The starting design is a 69-residue minibinder that lays an extended N-terminal loop and two helices against a bacterial enzyme, [ribosomal protein bS18]-alanine N-acetyltransferase. Nothing here rests on measurement: all structures and effects on binding are predicted.

Target sequence: MSLEESLLFREATVADLKSIMNVENAAFTVPWTEAAFRNEFIINQYAYYLLAVHEEQVVGYAGVWLVLDEGHITNIAIHPDYQGNHYGEALLREMIRVAKERGIVRMTLEVRVSNDVAQGLYKKLGFQDGAIRKNYYPDTKEDALVMWVDL

Starting binder sequence: MDDDDFYIPRLSPEELSRLAERIYIKLYRKYKESGLTDDEIKSALKSFIDVMKAYLSDEEFEKVLESVQ

A model of the two together, with the target as the first chain:
């Protein structure tokens, strides 16, 4: 659609739970529960969430755990109605920028070894292949590829 | 569907538990190498222990504590 409409970013708080759950329920057949997100916002002081906002509507979110000088990306989602617009890439770039400002010097993530699309995006953003975690995903026993980037 | 950038990794609650375990073990060993006692380390990591308790069962939590000793 129009390139004049810019995507905006802001930090999420627990007040954004409804908007996050709207994205989550639309994007995934097995969504996180509201309780799982409450753990991230209420209990986990290391968790940081970023919202992607288009025309005042939350269209995506990304989560990371910032521990000492390392960031561990946990979750990224874009509402299906807004997919295909590079919003996931934009959101991840903003997460990296915010992490740098917060003194993070390395970011990591885990991705299914079969998820070529996600791996391609991470490589575009500078992530490199790291270790394999065998039988990591409980549902399929698929291995995880750990990817990392120095900031 | 498969070429959508939102398929980026998302950890299940179970996978968040595994992340918490790995981070705790890494931090514990870093502090141990710096000369802190077990009690000093637990005090320094109190906030992260609260995170583990939120994501791990009591049994998993105790197993992690034993694994670093």
């Amino acid at each position: 659609m129009s390139l004049e409409e810019s995507l905006l970013f802001r930090e999420a708080t627990v007040a954004d739970l409804k908007s996050i759950m709207n994205v989550e329920n639309a994007a995934f057949t097995v969504p996180w529960t509201e309780a799982a997100f409450r753990n991230e916002f209420i209990i986990n002081q290391y968790a940081y969430y970023l919202l992607a906002v288009h025309e005042e509507q939350v269209v995506g979110y990304a989560g990371v755990w910032l521990v000492l000088d390392e960031g561990h990306i946990t979750n990224i989602a874009i509402h299906p109605d807004y997919q295909g617009n590079h919003y996931g890439e934009a959101l991840l770039r903003e997460m990296i920028r915010v992490a740098k400002e917060r003194g993070i010097v390395r970011m990591t993530l885990e991705v299914r070894v079969s998820n070529d699309v996600a791996q391609g995006l991470y490589k575009k953003l500078g992530f490199q292949d790291g270790a394999i975690r065998k039988n990591y995903y409980p549902d399929t026993k698929e291995d995880a590829l750990v990817m990392w980037v120095d900031l | 569907m498969d070429d959508d950038d939102f398929y980026i990794p998302r950890l299940s609650p179970e996978e968040l538990s595994r992340l918490a375990e790995r981070i705790y073990i890494k931090l514990y060993r870093k502090y141990k190498e710096s000369g802190l006692t077990d009690d000093e380390i637990k005090s320094a990591l109190k906030s992260f222990i609260d995170v583990m308790k939120a994501y791990l069962s009591d049994e998993e939590f105790e197993k992690v504590l034993e694994s670093v000793q």

In the binder's loop, Arg10 forms a salt bridge with target Glu24, and the backbone of Leu11 hydrogen-bonds to target Trp32 and Thr74. Helix 1 gathers Leu16, Leu19, Ala20 and Ile23 around target Trp65, while its Arg22 and Lys26 pair with target Glu110 and Glu70. Helix 2 covers target Ile43 and Tyr46. Each variant is made from the best design so far, called the parent, and compared with it.

Computed for D3W, F6L and F48Y: weaker binding to the target. Loop residue Phe6 rests against target Ile78 and Gln83, whereas the smaller leucine only grazes target Asn115 and Val117. Binder position 3 still has no steady partner, and position 48 stays on target Tyr46. Lost loop packing may contribute, but the edits cannot be judged separately.

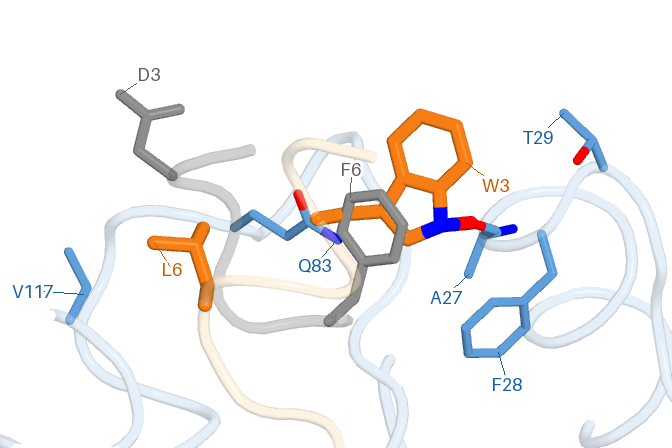
D3W and F6L near target Phe28, Gln83 and Val117, with the old binder laid onto the new pose; old side chains are gray, new ones orange and target residues blue. Each close-up shows one of several predicted models, with close polar atoms joined by dashes; only those that persist from model to model count as bonds in the text.

Following A20L and F48V, the complex shows greatly impaired predicted binding. No reliable pose emerges, so only the old contacts offer clues. Binder Ala20 lies against target Trp65, where leucine may not fit, and valine at position 48 would offer target Tyr46 less surface.

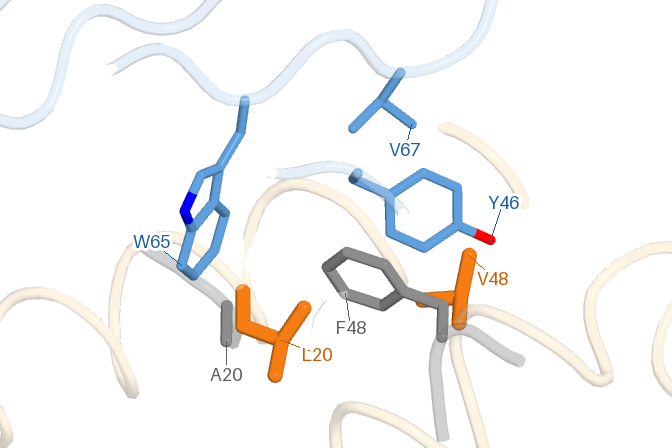
F48V and A20L with target Tyr46, Trp65 and Val67.

Against the target, I8F, S12K and I23V are expected to make a worse binder. The loop gains contacts: Phe8 reaches beyond target Ile76 to Gly88 and Leu121, and Lys12 pairs with target Asp139. However, that lysine also approaches the like charge of target Arg112, and the shortened binder residue 23 loses target Trp65. These costs may outweigh the gains.

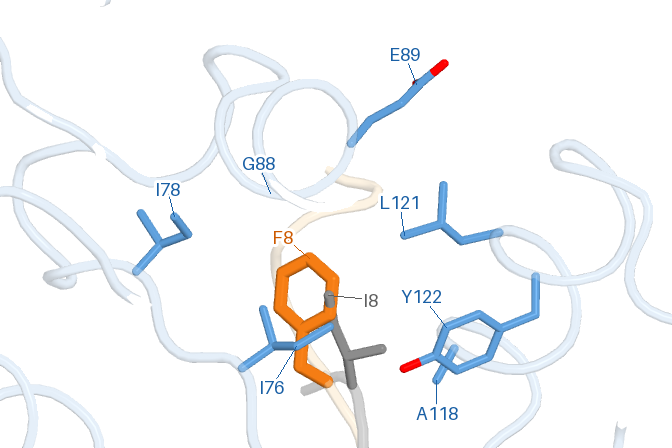
I8F with target Ile76, Gly88 and Leu121.

By the model's reckoning, the R10M, E15W and A54D variant is a weaker binder than the parent. Binder Met10 lies against target Phe28, Trp32 and Asn75, but cannot replace arginine's salt bridge to target Glu24 or its hydrogen bond to the Val30 backbone, a plausible source of the loss. Binder Trp15 adds target Pro138, while Asp54 puts a charge beside the target's nonpolar Ile43.

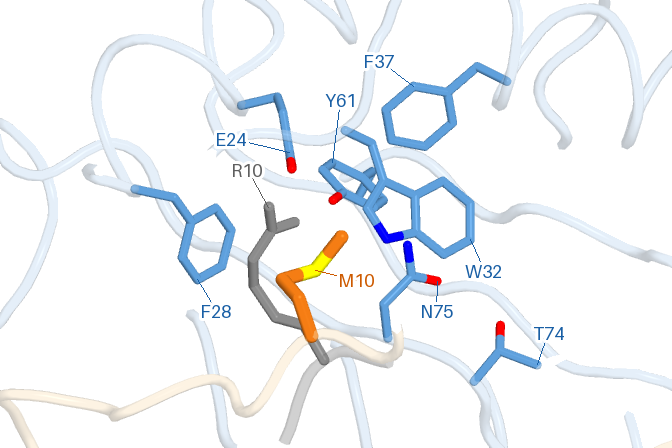
R10M with target Glu24, Phe28 and Trp32.

Here is the prediction for the E15Q, V51A and Y55L variant: it binds the target far worse. Binder Gln15 keeps the glutamate's neighbors, so suspicion falls on helix 2. There, Ala51 no longer reaches target Tyr46 or Trp65, and Leu55, lacking tyrosine's ring and hydroxyl, gives up target Asn39 and the hydrogen bond to Glu40.

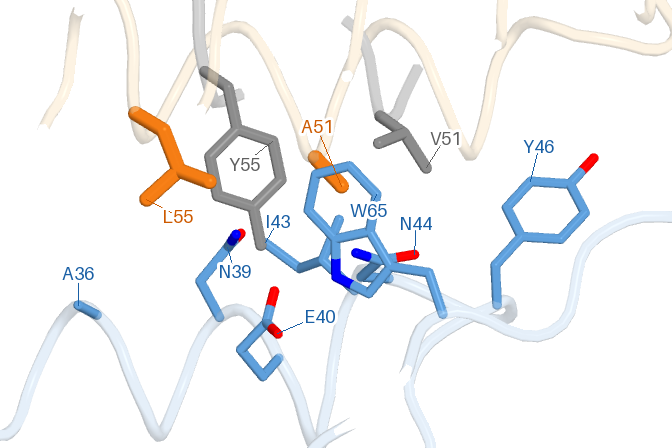
V51A and Y55L with target Glu40, Tyr46 and Trp65.

Computed for P9M and L19W: much weaker binding. Binder Met9 trades target Tyr122 for Ile73, Thr74, Leu109 and a backbone hydrogen bond with Ile76. Binder Trp19 hydrogen-bonds to target Glu110 but leaves Trp65. The contacts alone do not explain so large a drop; losing proline's rigidity or crowding helix 1 might.

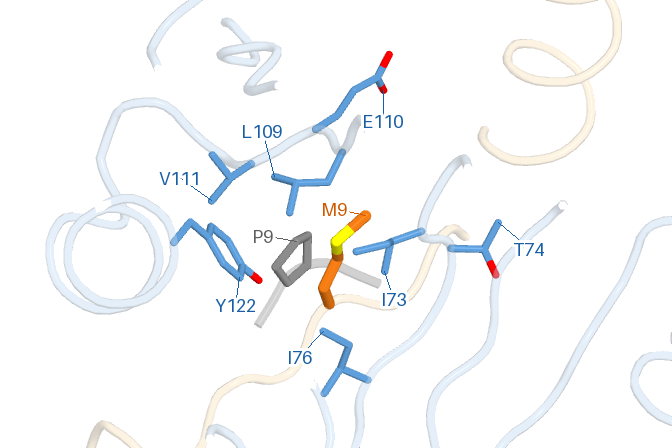
P9M with target Ile73, Leu109 and Tyr122.

Following D3V and A20Y, modelled binding is severely impaired, and the binder cannot be placed with confidence. Its Asp3 has no steady contact in the parent, so the likelier cause is a second bulky replacement for Ala20, where the target's Trp65 seems to leave little room.

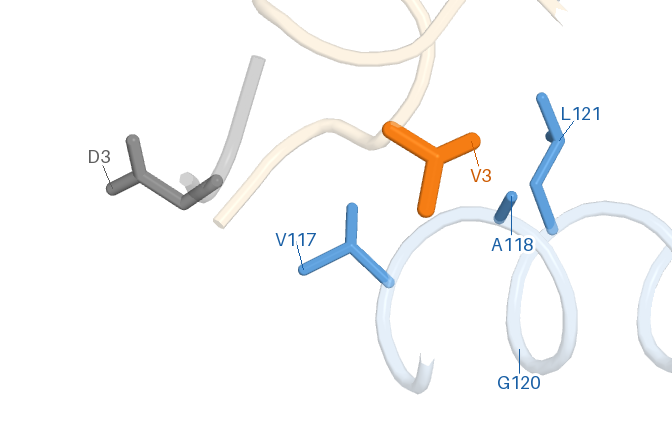
D3V near target Val117 and Leu121, with the variant laid onto the parent's pose.

Against the target, D2E and F6M make for an essentially unchanged binder in the prediction. Binder position 2 remains unengaged, and Met6 merely brushes target Gln83. Phenylalanine's packing on target Ile78 thus appears dispensable here, which cautions against blaming F6L alone for the earlier loss. The starting design remains the parent.

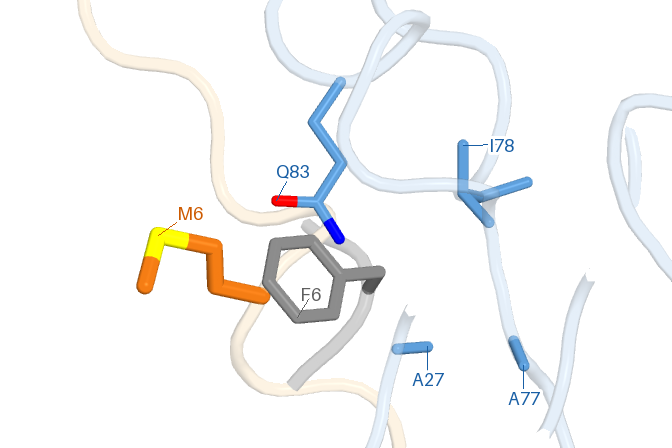
F6M with target Ile78 and Gln83.

By the model's reckoning, the D5P, E15Q and K63A variant is a stronger binder than the parent. Binder position 5 exchanges a hydrogen bond to the target's Gly88 backbone for proline packing against Phe28, and the backbone of binder Phe6 now bonds to target Asn115. Binder Gln15, whose amide can donate a hydrogen bond as glutamate cannot, engages the backbone of target Tyr136. Position 63, in helix 3, has no steady contact either way. A repositioned loop and the new donor could both help. All three edits carry forward into the new parent.

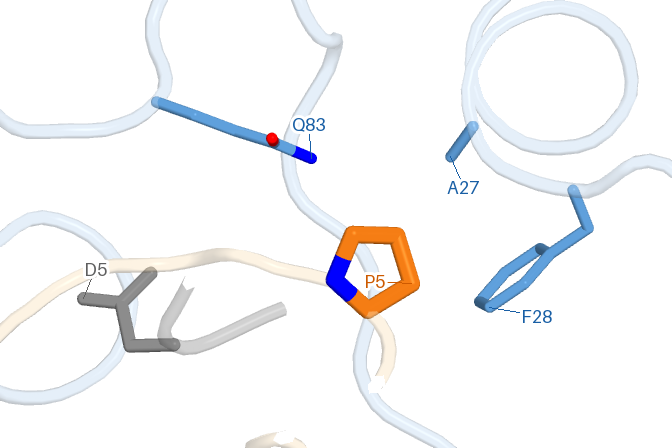
D5P near target Ala27, Phe28 and Gln83, with the old binder laid onto the new pose.

For the F6Y, Y7G and S47N variant, the prediction is this: it binds about the same. Binder residue 6 moves from target Asn115 to Gln83, Gly7 lets go of target Val117 and Tyr122, and Asn47 still touches target Gln45 but loses the hydrogen bond. Binder Asp4 picks up target Asn115, suggesting that this end of the loop can compensate by rearranging. The parent is kept.

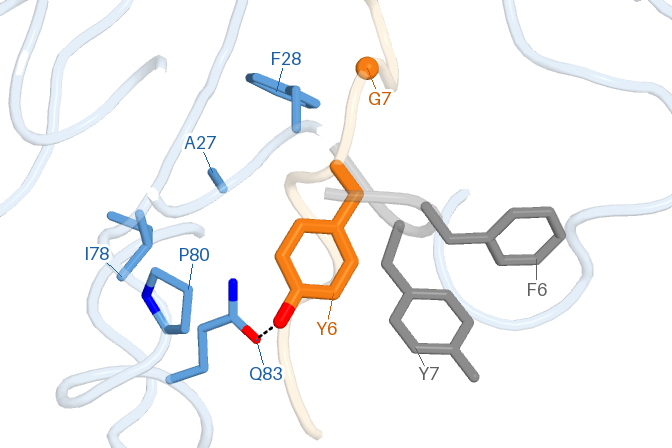
Y7G and F6Y near target Phe28 and Gln83, with the old binder laid onto the new pose.

Computed for D3L, A20Y and F48W: far weaker binding, with no trustworthy pose. In this parent, binder Asp3 hydrogen-bonds to the backbone of target Tyr87 and Gly88, which a leucine side chain cannot do, and Trp48 would add bulk at target Tyr46. Still, the feature shared by all three unplaced variants is a large residue at binder position 20.

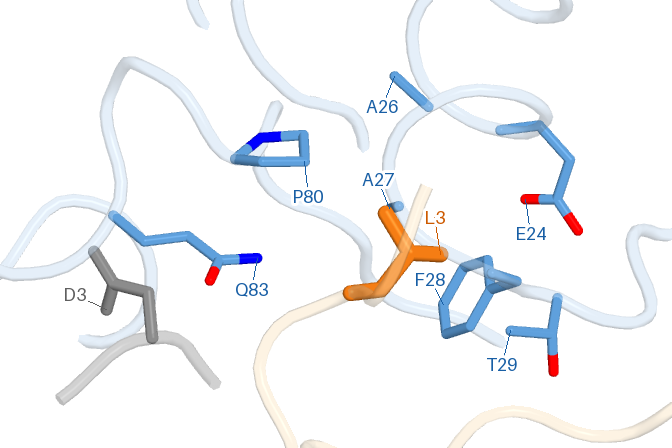
D3L near target Phe28 and Gln83, with the variant laid onto the parent's pose.

Following Y7H and L11P, the complex shows impaired binding in the model. Proline has no backbone NH, and binder residue 11 accordingly loses its backbone hydrogen bond with target Thr74. Nearby Pro9 loses its own to target Ile76, while His7 trades target Val117 and Tyr122 for Asn115. Disrupted backbone pairing is a reasonable explanation.

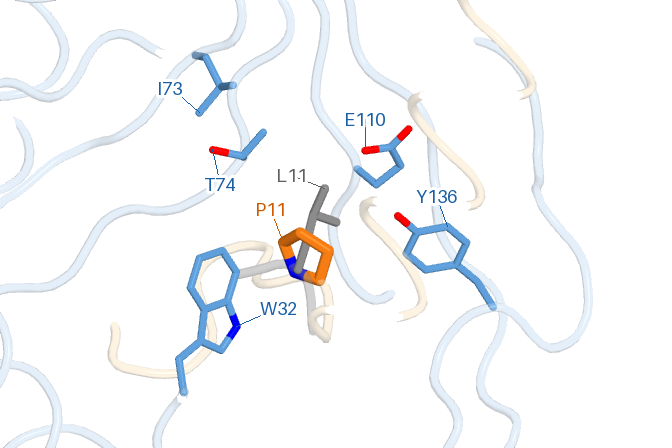
L11P with target Trp32, Thr74 and Tyr136.

Against the target, D4A and I8D are predicted to make a better binder. Binder Ile8 simply leans on target Ile76. Aspartate instead sits against target Val111 and hydrogen-bonds to Asn115 and the Arg112 backbone, while its own backbone bonds to target Tyr122. Binder Ala4 settles on target Val117 as Tyr7 shifts to target Phe28. A short carboxylate seems well suited to these polar partners, though the alanine may share the credit. Both edits are carried forward, and this variant becomes the parent.

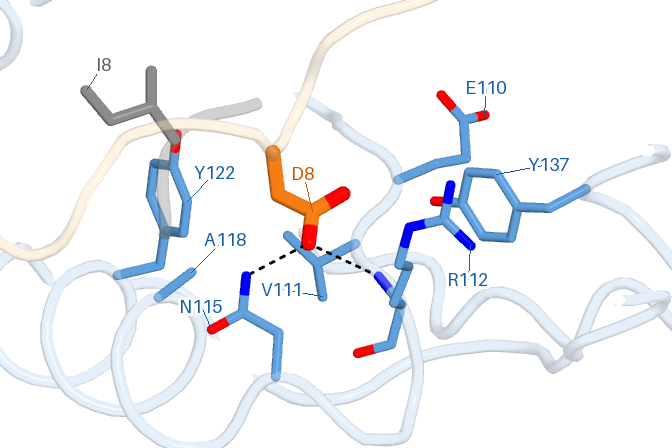
I8D with target Val111, Arg112, Asn115 and Tyr122.

By the model's reckoning, the A4S and L16I variant binds more weakly than the parent. The contacts say little about why: binder Ser4 keeps target Val117 and Ile16 keeps target Trp32, Trp65 and Thr74, although Ser47 slips off target Tyr46. Isoleucine branches close to the backbone and may sit less comfortably in helix 1.

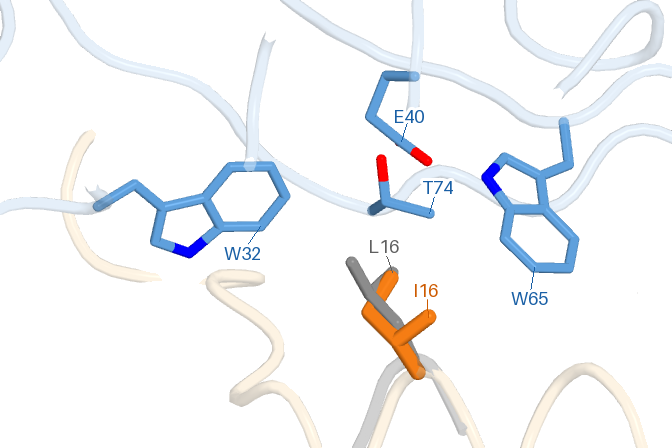
L16I with target Trp32, Trp65 and Thr74.

Here is what to expect of the R10H and I23P variant: it binds far worse. Binder His10 replaces the salt bridge to target Glu24 with a hydrogen bond and no longer bonds to Val30. Binder Pro23 retains target Val67 but loses Trp65 and His72. Its neighbor Arg22 also loses the salt bridge to target Glu110, consistent with proline distorting the helix.

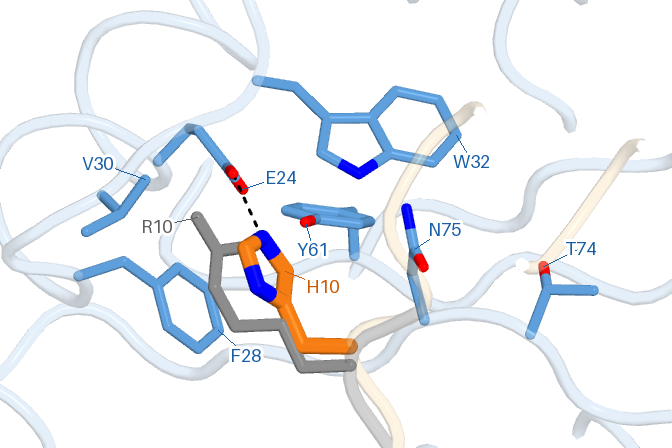
R10H with target Glu24, Phe28 and Val30.

Computed for A4S, S47N and V51A: about the same binding. Binder Ser4 leaves target Val117, Asn47 only skims target Gln45 and Tyr46, and Ala51 keeps target Tyr46 but not Asn44. Binder Met52 moves onto target Tyr46 and Trp65, perhaps making up the difference. The parent stays, but the result points back to Y55L as the likeliest cause of the earlier helix 2 loss, since both its companion edits have now been tolerated elsewhere.

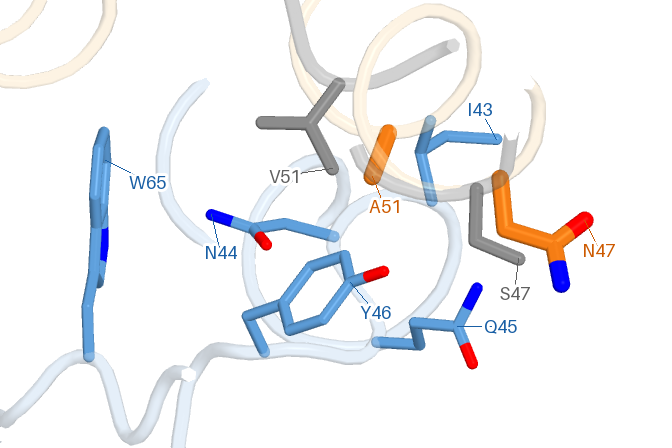
V51A and S47N with target Asn44, Gln45 and Tyr46.

Following P13A, Q15S and F48Q, predicted binding is greatly impaired. Binder Ser15 lacks glutamine's hydrogen bond to target Tyr136, and Gln48 gains one to target Tyr46 but loses Val67. Binder Pro13 has only a glancing contact with target Trp32, yet it may help orient the loop from the start of helix 1. In the variant, binder Asp8 and Pro9 both lose backbone hydrogen bonds, although Asp8 gains a salt bridge to target Arg112. Any of the three edits could contribute.

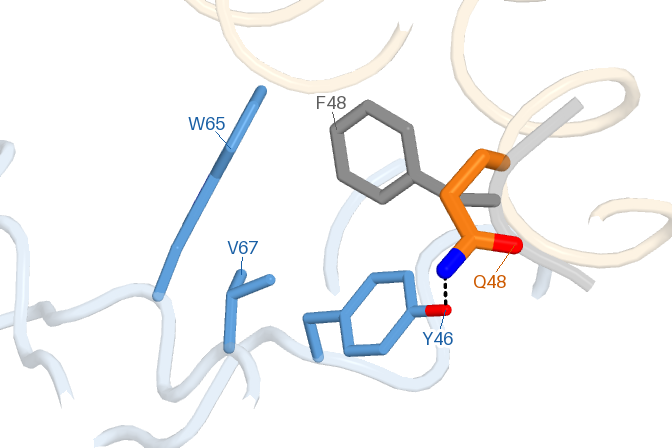
F48Q with target Tyr46, Trp65 and Val67.

The best design overall therefore carries D4A, D5P, I8D, E15Q and K63A. It is predicted to bind far better than the starting design, and its interface is modelled with confidence.

Final binder sequence: MDDAPFYDPRLSPEQLSRLAERIYIKLYRKYKESGLTDDEIKSALKSFIDVMKAYLSDEEFEAVLESVQ

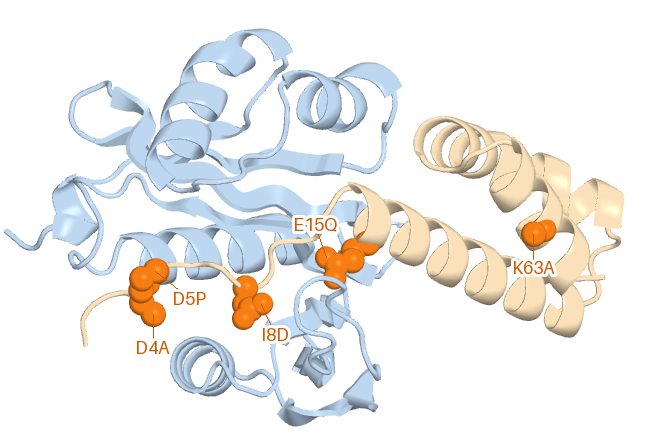
The whole final complex, with the target pale blue, the binder pale orange and the side chains that differ from the start as orange spheres.

The predictions favor a binder that combines a hydrogen-bonded loop with a closely fitted nonpolar helical face. Because edits come in groups, each preference is an inference. In the loop, they favor aspartate at 8 for target Arg112 and Asn115, proline at 9, arginine at 10 for target Glu24, and a residue with a backbone NH at 11 for target Thr74. Alanine at 4 and proline at 5 accompany gains, while positions 6 and 7 accept some change.

On helix 1, the predictions favor leucines at 16 and 19, isoleucine at 23 and especially a small alanine at 20, all around target Trp65. Glutamine at 15 supplies a donor for the target's Tyr136 backbone, and the positive residues at 22 and 26, never edited, meet target Glu110 and Glu70. On helix 2, they favor phenylalanine at 48 against target Tyr46 and tyrosine at 55 for target Glu40 and Trp65, with more latitude at 47 and 51. The changes to avoid are bulk at 20, proline at 11 or 23, loss of the charge at 10, and removal of the aromatic rings at 48 and 55.